A binder for this site on oligoribonuclease must cover exposed leucine and aromatic side chains while accommodating the charged and polar groups between them, which are costly to remove from water without a partner. All structures and binding outcomes here are computational predictions, not measurements.

Target sequence: MPVESDLLVWMDLEMSGLAIERERILEIAVIVTDGQLEILAEGPEIVVHQPDSLLDAMDDWNKQHHGASGLVDRVRASTISEAEAERQVLEFVAAHVPARAAPLAGNSVHQDRLFLAKYMPQVEKYLHYRNVDVSTLKELVRRWHPQAYAGRPTKRGSHRALGDIRESIDELRYYRRAVFVPST

Starting 66-residue minibinder: VNDDYPFTEEQEESYRRAAEELAERYAEDYPDEGEDGEFDYELIFYNDDGRAEFDLLIYPRRRRRQ

Here is the predicted structure of the unmutated complex.
Amino acid sequence: MPVESDLLVWMDLEMSGLAIERERILEIAVIVTDGQLEILAEGPEIVVHQPDSLLDAMDDWNKQHHGASGLVDRVRASTISEAEAERQVLEFVAAHVPARAAPLAGNSVHQDRLFLAKYMPQVEKYLHYRNVDVSTLKELVRRWHPQAYAGRPTKRGSHRALGDIRESIDELRYYRRAVFVPST
Amino acid sequence: VNDDYPFTEEQEESYRRAAEELAERYAEDYPDEGEDGEFDYELIFYNDDGRAEFDLLIYPRRRRRQ
Repeated sequence: MPVESDLLVWMDLEMSGLAIERERILEIAVIVTDGQLEILAEGPEIVVHQPDSLLDAMDDWNKQHHGASGLVDRVRASTISEAEAERQVLEFVAAHVPARAAPLAGNSVHQDRLFLAKYMPQVEKYLHYRNVDVSTLKELVRRWHPQAYAGRPTKRGSHRALGDIRESIDELRYYRRAVFVPST
Repeated sequence: VNDDYPFTEEQEESYRRAAEELAERYAEDYPDEGEDGEFDYELIFYNDDGRAEFDLLIYPRRRRRQ
């Protein structure tokens, strides 16, 4: 009988902009949880090197946002290529998750998935095609449980991708407590 | 300068191409998921408080009439 996996692969990606044909991944982090949202492994947090010409071509919003966070400086200083970042992420995920067994989890993961499919396709291919998008739950909780929505955790953690993933996991744990029927 | 609908037509089309390519790859990777092994996609672009956003659904094609 096939073994059903309840594992989740959590990712957070930062990109240079919206135009998927020319914009690139700047940062990626990954965490694996089980279906109860217990962290099984914290993976790499990788800043991907990109050329100055890409960074200088970003629109003003992305220049200000990534400049203020310090990400632009880390990208310029990074020695990790796109291909090496893909290899490291895939190596981590494959050490913990069977091929095509775990959905991609996080906040607003649809853009992340398409950028992975284009620029880190071996990582995207390793994931199951389904998503667990915490942003979807946030929108439903806002509409159906406005008091629970008001009580959601404050997003003031790390300005790094691993910290953002932990905040997404904590957000989903909160919704599970606040608005889901207890399982037992 | 942001506006109420920040995706350009060219950007929307590029995301549609990316989604279609991924759906085709899923049909190859998951041949037993749909009734005929095909995947469809739906891509909806919207503005979320001045941010360009989209939702993407890629799913096994179904043949049931609605």

The minibinder meets the target with a helix, two strands and adjoining loops. Each trial is compared with the parent, the best design up to that point, and changes are carried forward only where stated.

## Trial 1: Tyr30

Arginine goes in place of Tyr30, a binder loop residue that lies against target Arg100 and Tyr129 and hydrogen-bonds to the Leu127 backbone. The variant is expected to be a much weaker binder. No reliable bound arrangement emerges, possibly because a fitted ring gives way to a positive charge beside Arg100.

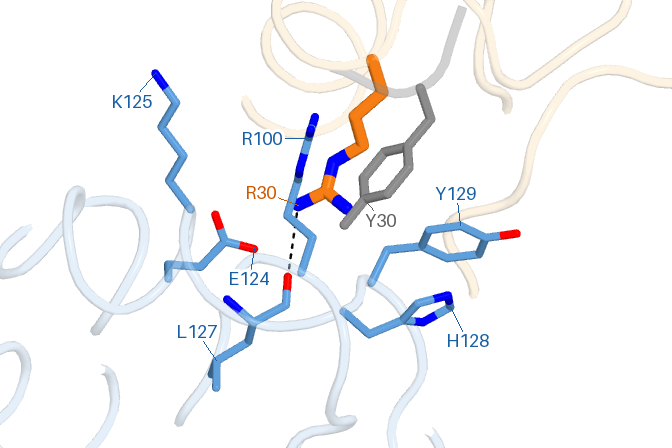
Arginine (orange) in place of Tyr30 (gray), with target residues including Arg100, Leu127 and Tyr129 in blue. Each close-up shows one of several predicted models, with close polar atoms joined by dashes; the description keeps to bonds found in a majority of the models.

## Trial 2: Leu22

The binder helix receives lysine in place of Leu22, which rests on target Arg113, Ala117 and Glu124. Much weaker binding is expected, and the complex cannot be modelled with confidence. Burying a charge at this sheltered position is the likely cost.

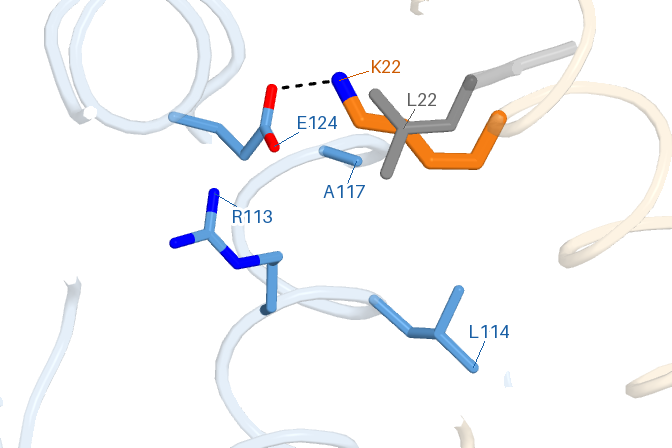
Lysine in place of Leu22, with target Arg113, Leu114, Ala117 and Glu124.

## Trial 3: Arg25, Tyr26, Phe39 and Glu53

The helix takes lysine in place of Arg25 and glutamate in place of Tyr26; the strands take leucine in place of Phe39 and histidine in place of Glu53. In the parent, Arg25 forms a salt bridge with target Glu124, Tyr26 hydrogen-bonds to target Arg113 and Glu124, Tyr26 and Phe39 touch target Tyr129, and Glu53 grazes target Ser108.

This is expected to be a far weaker binder, with no dependable placement. Exchanging a ring for an acid beside Glu124 is a plausible cause, although no change is isolated.

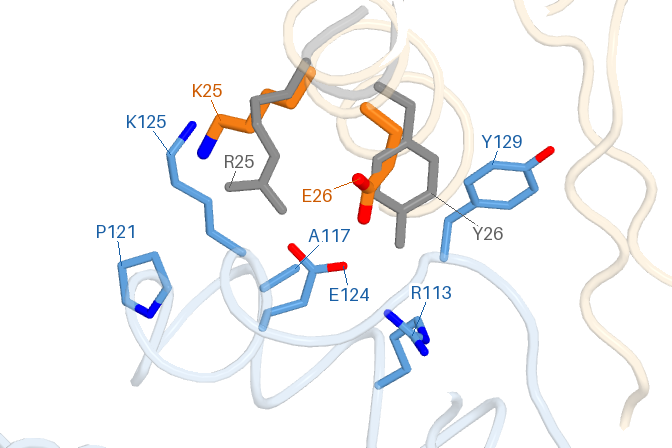
Glutamate in place of Tyr26 and lysine in place of Arg25, with target Arg113, Glu124 and Tyr129.

## Trial 4: Pro6 and Gln11

The changes are alanine in place of Pro6, a loop residue without persistent contacts, and histidine in place of Gln11, which touches target Ala19 from the helix. The pair is expected to give a stronger binder, which becomes the parent.

His11 reaches target Leu18 as well as Ala19, and Ala6 brushes Leu18. Binder Tyr5 now meets target Leu18 and Trp61 and hydrogen-bonds to Asn62. Either change may help the loop settle onto this patch.

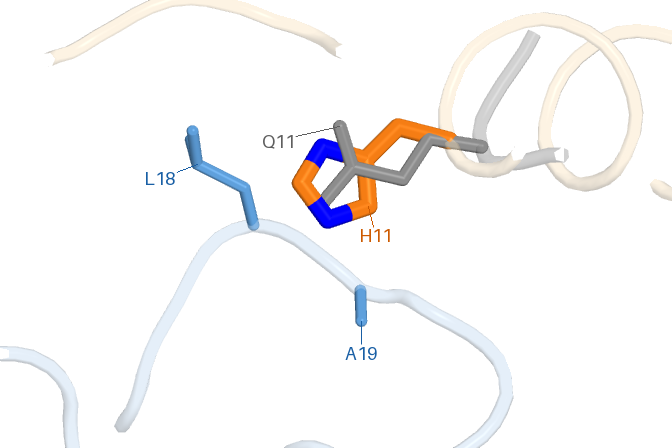
Histidine in place of Gln11, with target Leu18 and Ala19.

## Trial 5: Tyr30, Ala52, Phe54 and Ile58

Isoleucine in place of Tyr30 accompanies changes in the second strand: tryptophan in place of Ala52, asparagine in place of Phe54 and arginine in place of Ile58. On the target, Tyr30 contacts Arg100, Leu127 and Tyr129; Ala52 touches Leu18; Phe54 covers His110, Gln111 and Leu114; and Ile58 just reaches Tyr129.

A much weaker binder is expected, and its position is uncertain. Lost nonpolar coverage and crowding near Leu18 could both contribute.

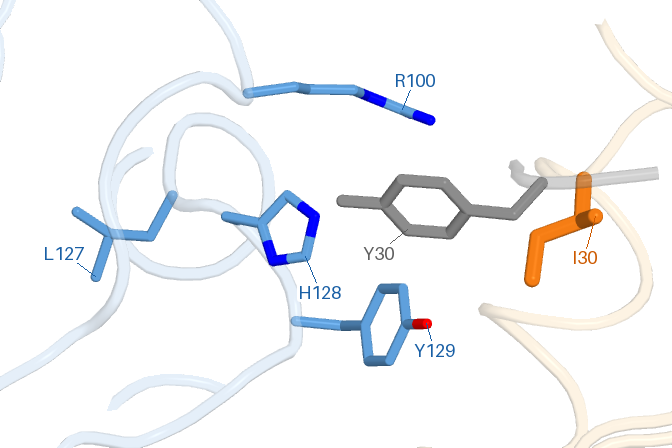
Isoleucine in place of Tyr30, with target Arg100, Leu127, His128 and Tyr129.

## Trial 6: Tyr26, Phe39, Asp55 and Leu56

This trial puts tryptophan in place of Tyr26, alanine in place of Phe39, glutamate in place of Asp55 and lysine in place of Leu56. The old aromatics both touch target Tyr129. In the second strand, Asp55 skims target His110, while Leu56 contacts His110 and Leu114 and hydrogen-bonds through its backbone to His110.

Binding is expected to be far weaker. Trp26 keeps its neighbours but lacks the hydrogen bond to target Arg113, Ala39 disengages, and Lys56 scarcely reaches His110. These losses apparently outweigh a new hydrogen bond from Glu55 to target Thr136.

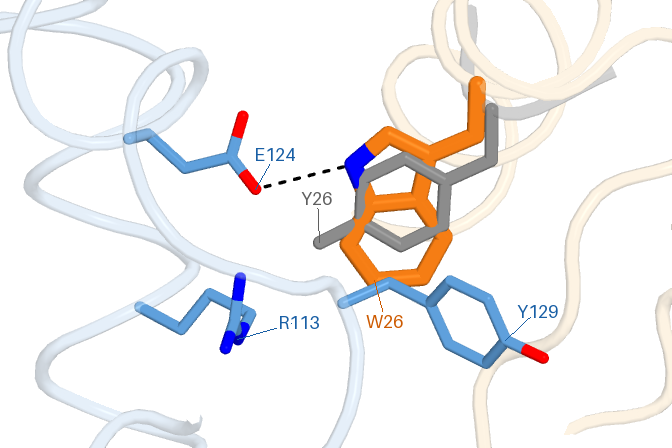
Tryptophan in place of Tyr26, with target Arg113, Glu124 and Tyr129.

## Trial 7: Tyr5 and Phe39

Phenylalanine goes in place of Tyr5, which touches target Leu18, Asp59 and Trp61 and hydrogen-bonds to Asn62, and glycine in place of Phe39, beside target Tyr129. The result is expected to be a weaker binder. Phe5 retains only Leu18, and Gly39 makes no lasting contact. The missing hydroxyl, the missing strand ring or both may be responsible.

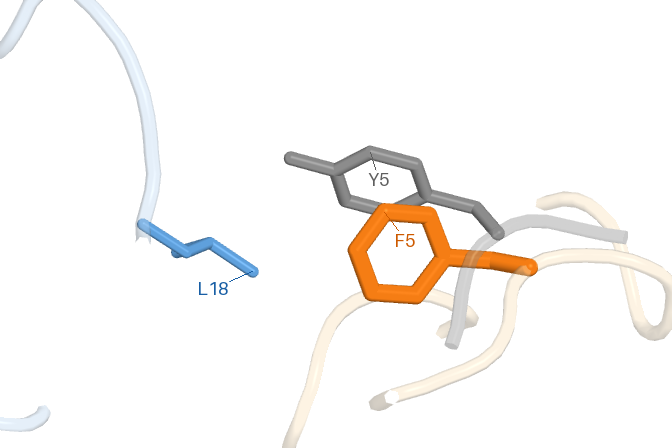
Phenylalanine in place of Tyr5, with target Leu18 and the old binder laid onto the new pose.

## Trial 8: Leu22 and Ile58

Glutamate in place of Leu22, against target Arg113, Ala117 and Glu124, is combined with alanine in place of Ile58, at the edge of target Tyr129. The expectation is a much weaker binder, and no trustworthy complex results. Together with trial 2, this suggests that position 22 tolerates neither charge, although Ala58 may contribute.

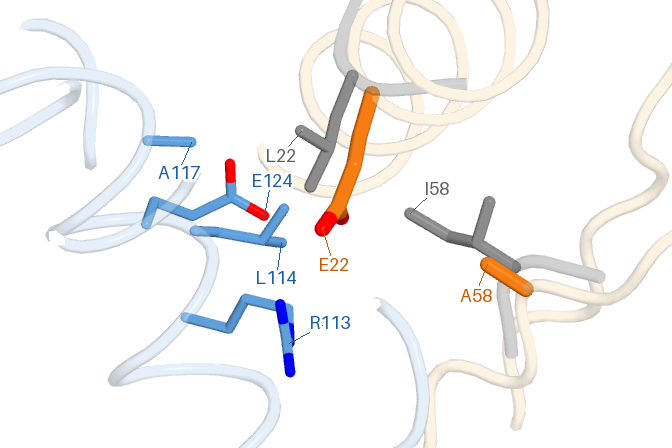
Glutamate in place of Leu22 and alanine in place of Ile58, with target Arg113, Leu114, Ala117 and Glu124.

## Trial 9: Glu33

A binder loop receives aspartate in place of Glu33, which touches and hydrogen-bonds to target Tyr129. Expected binding is essentially unchanged, and the parent stays. Asp33 preserves both interactions, so the shorter acid appears sufficient.

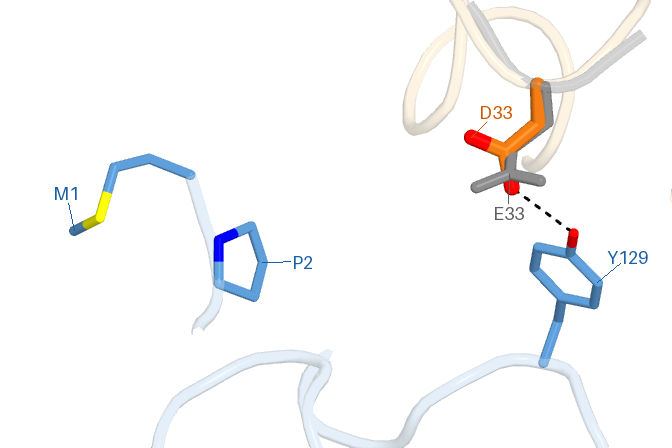
Aspartate in place of Glu33, with target Met1, Pro2 and Tyr129.

## Trial 10: Phe54

The second strand takes leucine in place of Phe54, whose ring covers target His110, Gln111 and Leu114. This variant is expected to be a stronger binder and becomes the parent. Leu54 keeps His110 and Gln111 but gives up Leu114. The smaller side chain may fit more easily, but the contacts do not explain the gain.

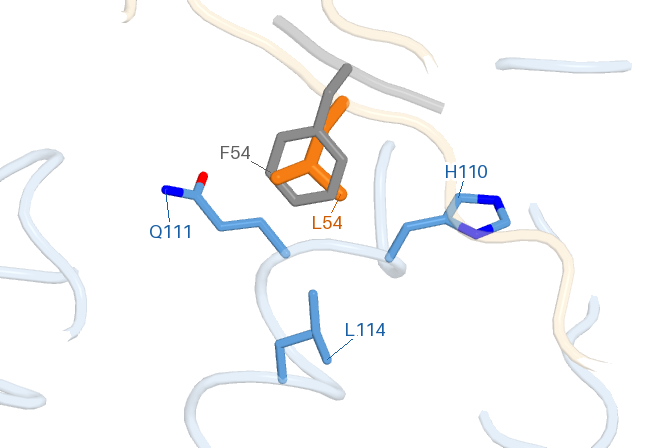
Leucine in place of Phe54, with target His110, Gln111 and Leu114.

## Trial 11: Ser14, Glu33, Ala52 and Glu53

The changes are glycine in place of Ser14 in the helix, aspartate in place of Glu33, proline in place of Ala52 and lysine in place of Glu53. The old residues touch target Glu21, Tyr129, Leu18 and, faintly, Ser108, respectively. Stronger binding is expected, and all four are carried forward.

Lys53 hydrogen-bonds to target Ser108, Asp33 adds a hydrogen bond to the target Met1 backbone, and binder Arg51 gains target Trp61. Pro52 keeps Leu18, while Gly14 makes only glancing contact. The gains may offset binder Asp48 approaching the like-charged target Glu139, but no single change can be credited.

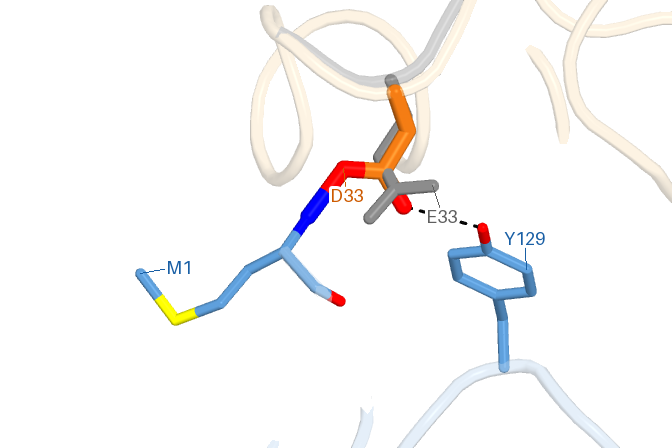
Aspartate in place of Glu33, with target Met1 and Tyr129.

## Trial 12: Tyr15 and Arg51

Asparagine goes in place of Tyr15, and valine in place of Arg51, the strand residue against target Trp61. From the helix, Tyr15 nestles among target Leu18, Ile20, Leu114 and Phe115, hydrogen-bonding to Gln111 and the Leu18 backbone.

The design is expected to be a far weaker binder. Asn15 keeps only Gln111 and Leu114, while binder Val51, Pro52 and Leu54 lose their hold. Asparagine is probably too small and polar for this pocket, though Val51 may share responsibility.

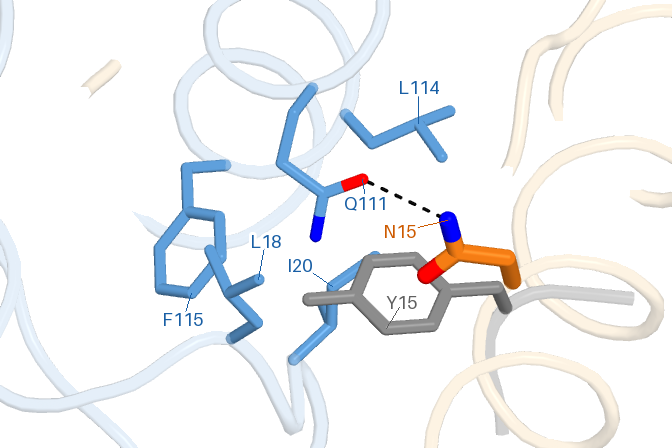
Asparagine in place of Tyr15, with target Leu18, Ile20, Gln111, Leu114 and Phe115.

## Trial 13: Tyr5 and Arg51

Leucine in place of Tyr5 is paired with serine in place of Arg51. Both old residues touch target Trp61, and Tyr5 also meets Leu18 and hydrogen-bonds to Asp59 and Asn62. A much weaker binder is expected. Leu5 only brushes Leu18 and Trp61, and Ser51 has no consistent partner, suggesting that the changes together release this end of the interface.

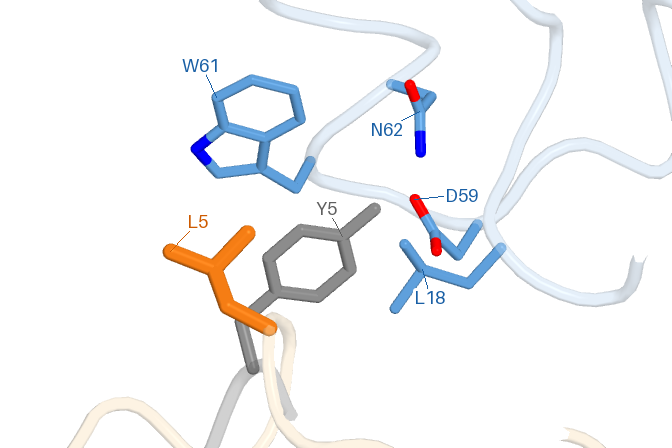
Leucine in place of Tyr5, with target Leu18, Asp59, Trp61 and Asn62.

## Trial 14: Tyr5 and Leu56

Arginine goes in place of Tyr5, on the same target patch, and tryptophan in place of Leu56, against target His110 and Leu114. The combination is expected to bind more weakly. Trp56 adds hydrogen bonding to His110 and reaches target Arg113, but Arg5 retains only Trp61, and binder Leu54 loses His110. Losing the tyrosine's interactions may cost more than tryptophan supplies.

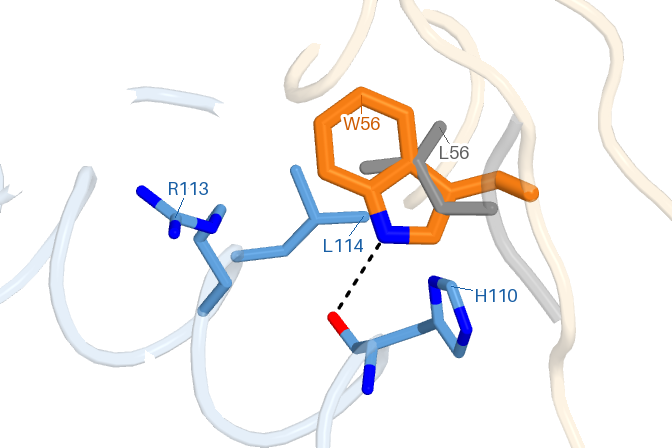
Tryptophan in place of Leu56, with target His110, Arg113 and Leu114.

## Trial 15: Arg64

The binder's tail receives aspartate in place of Arg64, which has no stable target contact. The variant is expected to bind about as well as the parent, which is retained. Asp64 is likewise unengaged, presumably making the charge reversal immaterial.

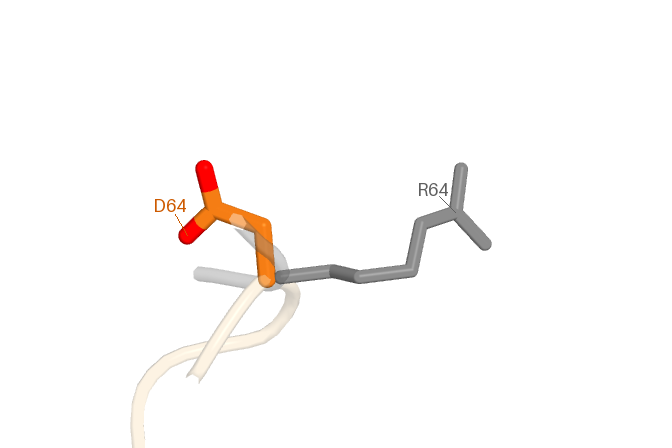
Aspartate in place of Arg64, with no target residue near enough to be drawn.

## The resulting design

The best design comes from trial 11 and is expected to be a much stronger binder than the starting design. It carries Ala6 and His11 from trial 4, Leu54 from trial 10, and Gly14, Asp33, Pro52 and Lys53 from trial 11.

Final sequence: VNDDYAFTEEHEEGYRRAAEELAERYAEDYPDDGEDGEFDYELIFYNDDGRPKLDLLIYPRRRRRQ

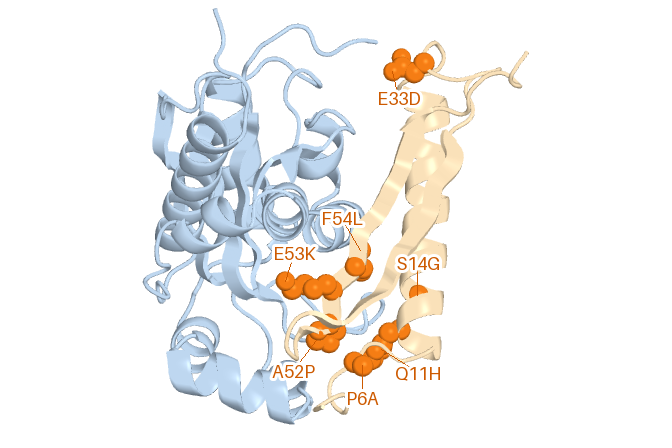
The final complex, with the target pale blue, the binder pale orange and side chains that differ from the start as orange spheres.

## What the target asks of a binder

The predictions favor tyrosines that combine ring contact with hydrogen bonding: binder Tyr5 by target Trp61, Tyr15 between target Leu18 and Phe115, and Tyr26 and Tyr30 around target Tyr129. Of these, only Tyr30 is tested alone. They also favor leucine at binder position 22, against target Arg113 and Ala117, and at 54 and probably 56, against target His110.

In supporting roles, binder Phe39 and either acid at position 33 engage target Tyr129, and His11 covers target Leu18 and Ala19. Binder Arg17, Arg25 and Asp29 form salt bridges with target Glu21, Glu124 and Arg100, respectively.

The predictions disfavor charge at binder position 22 and arginine at 30. With less certainty, because those changes come in groups, they also disfavor replacing the other interface tyrosines, shrinking Phe39, and putting polar side chains at 54 or 56.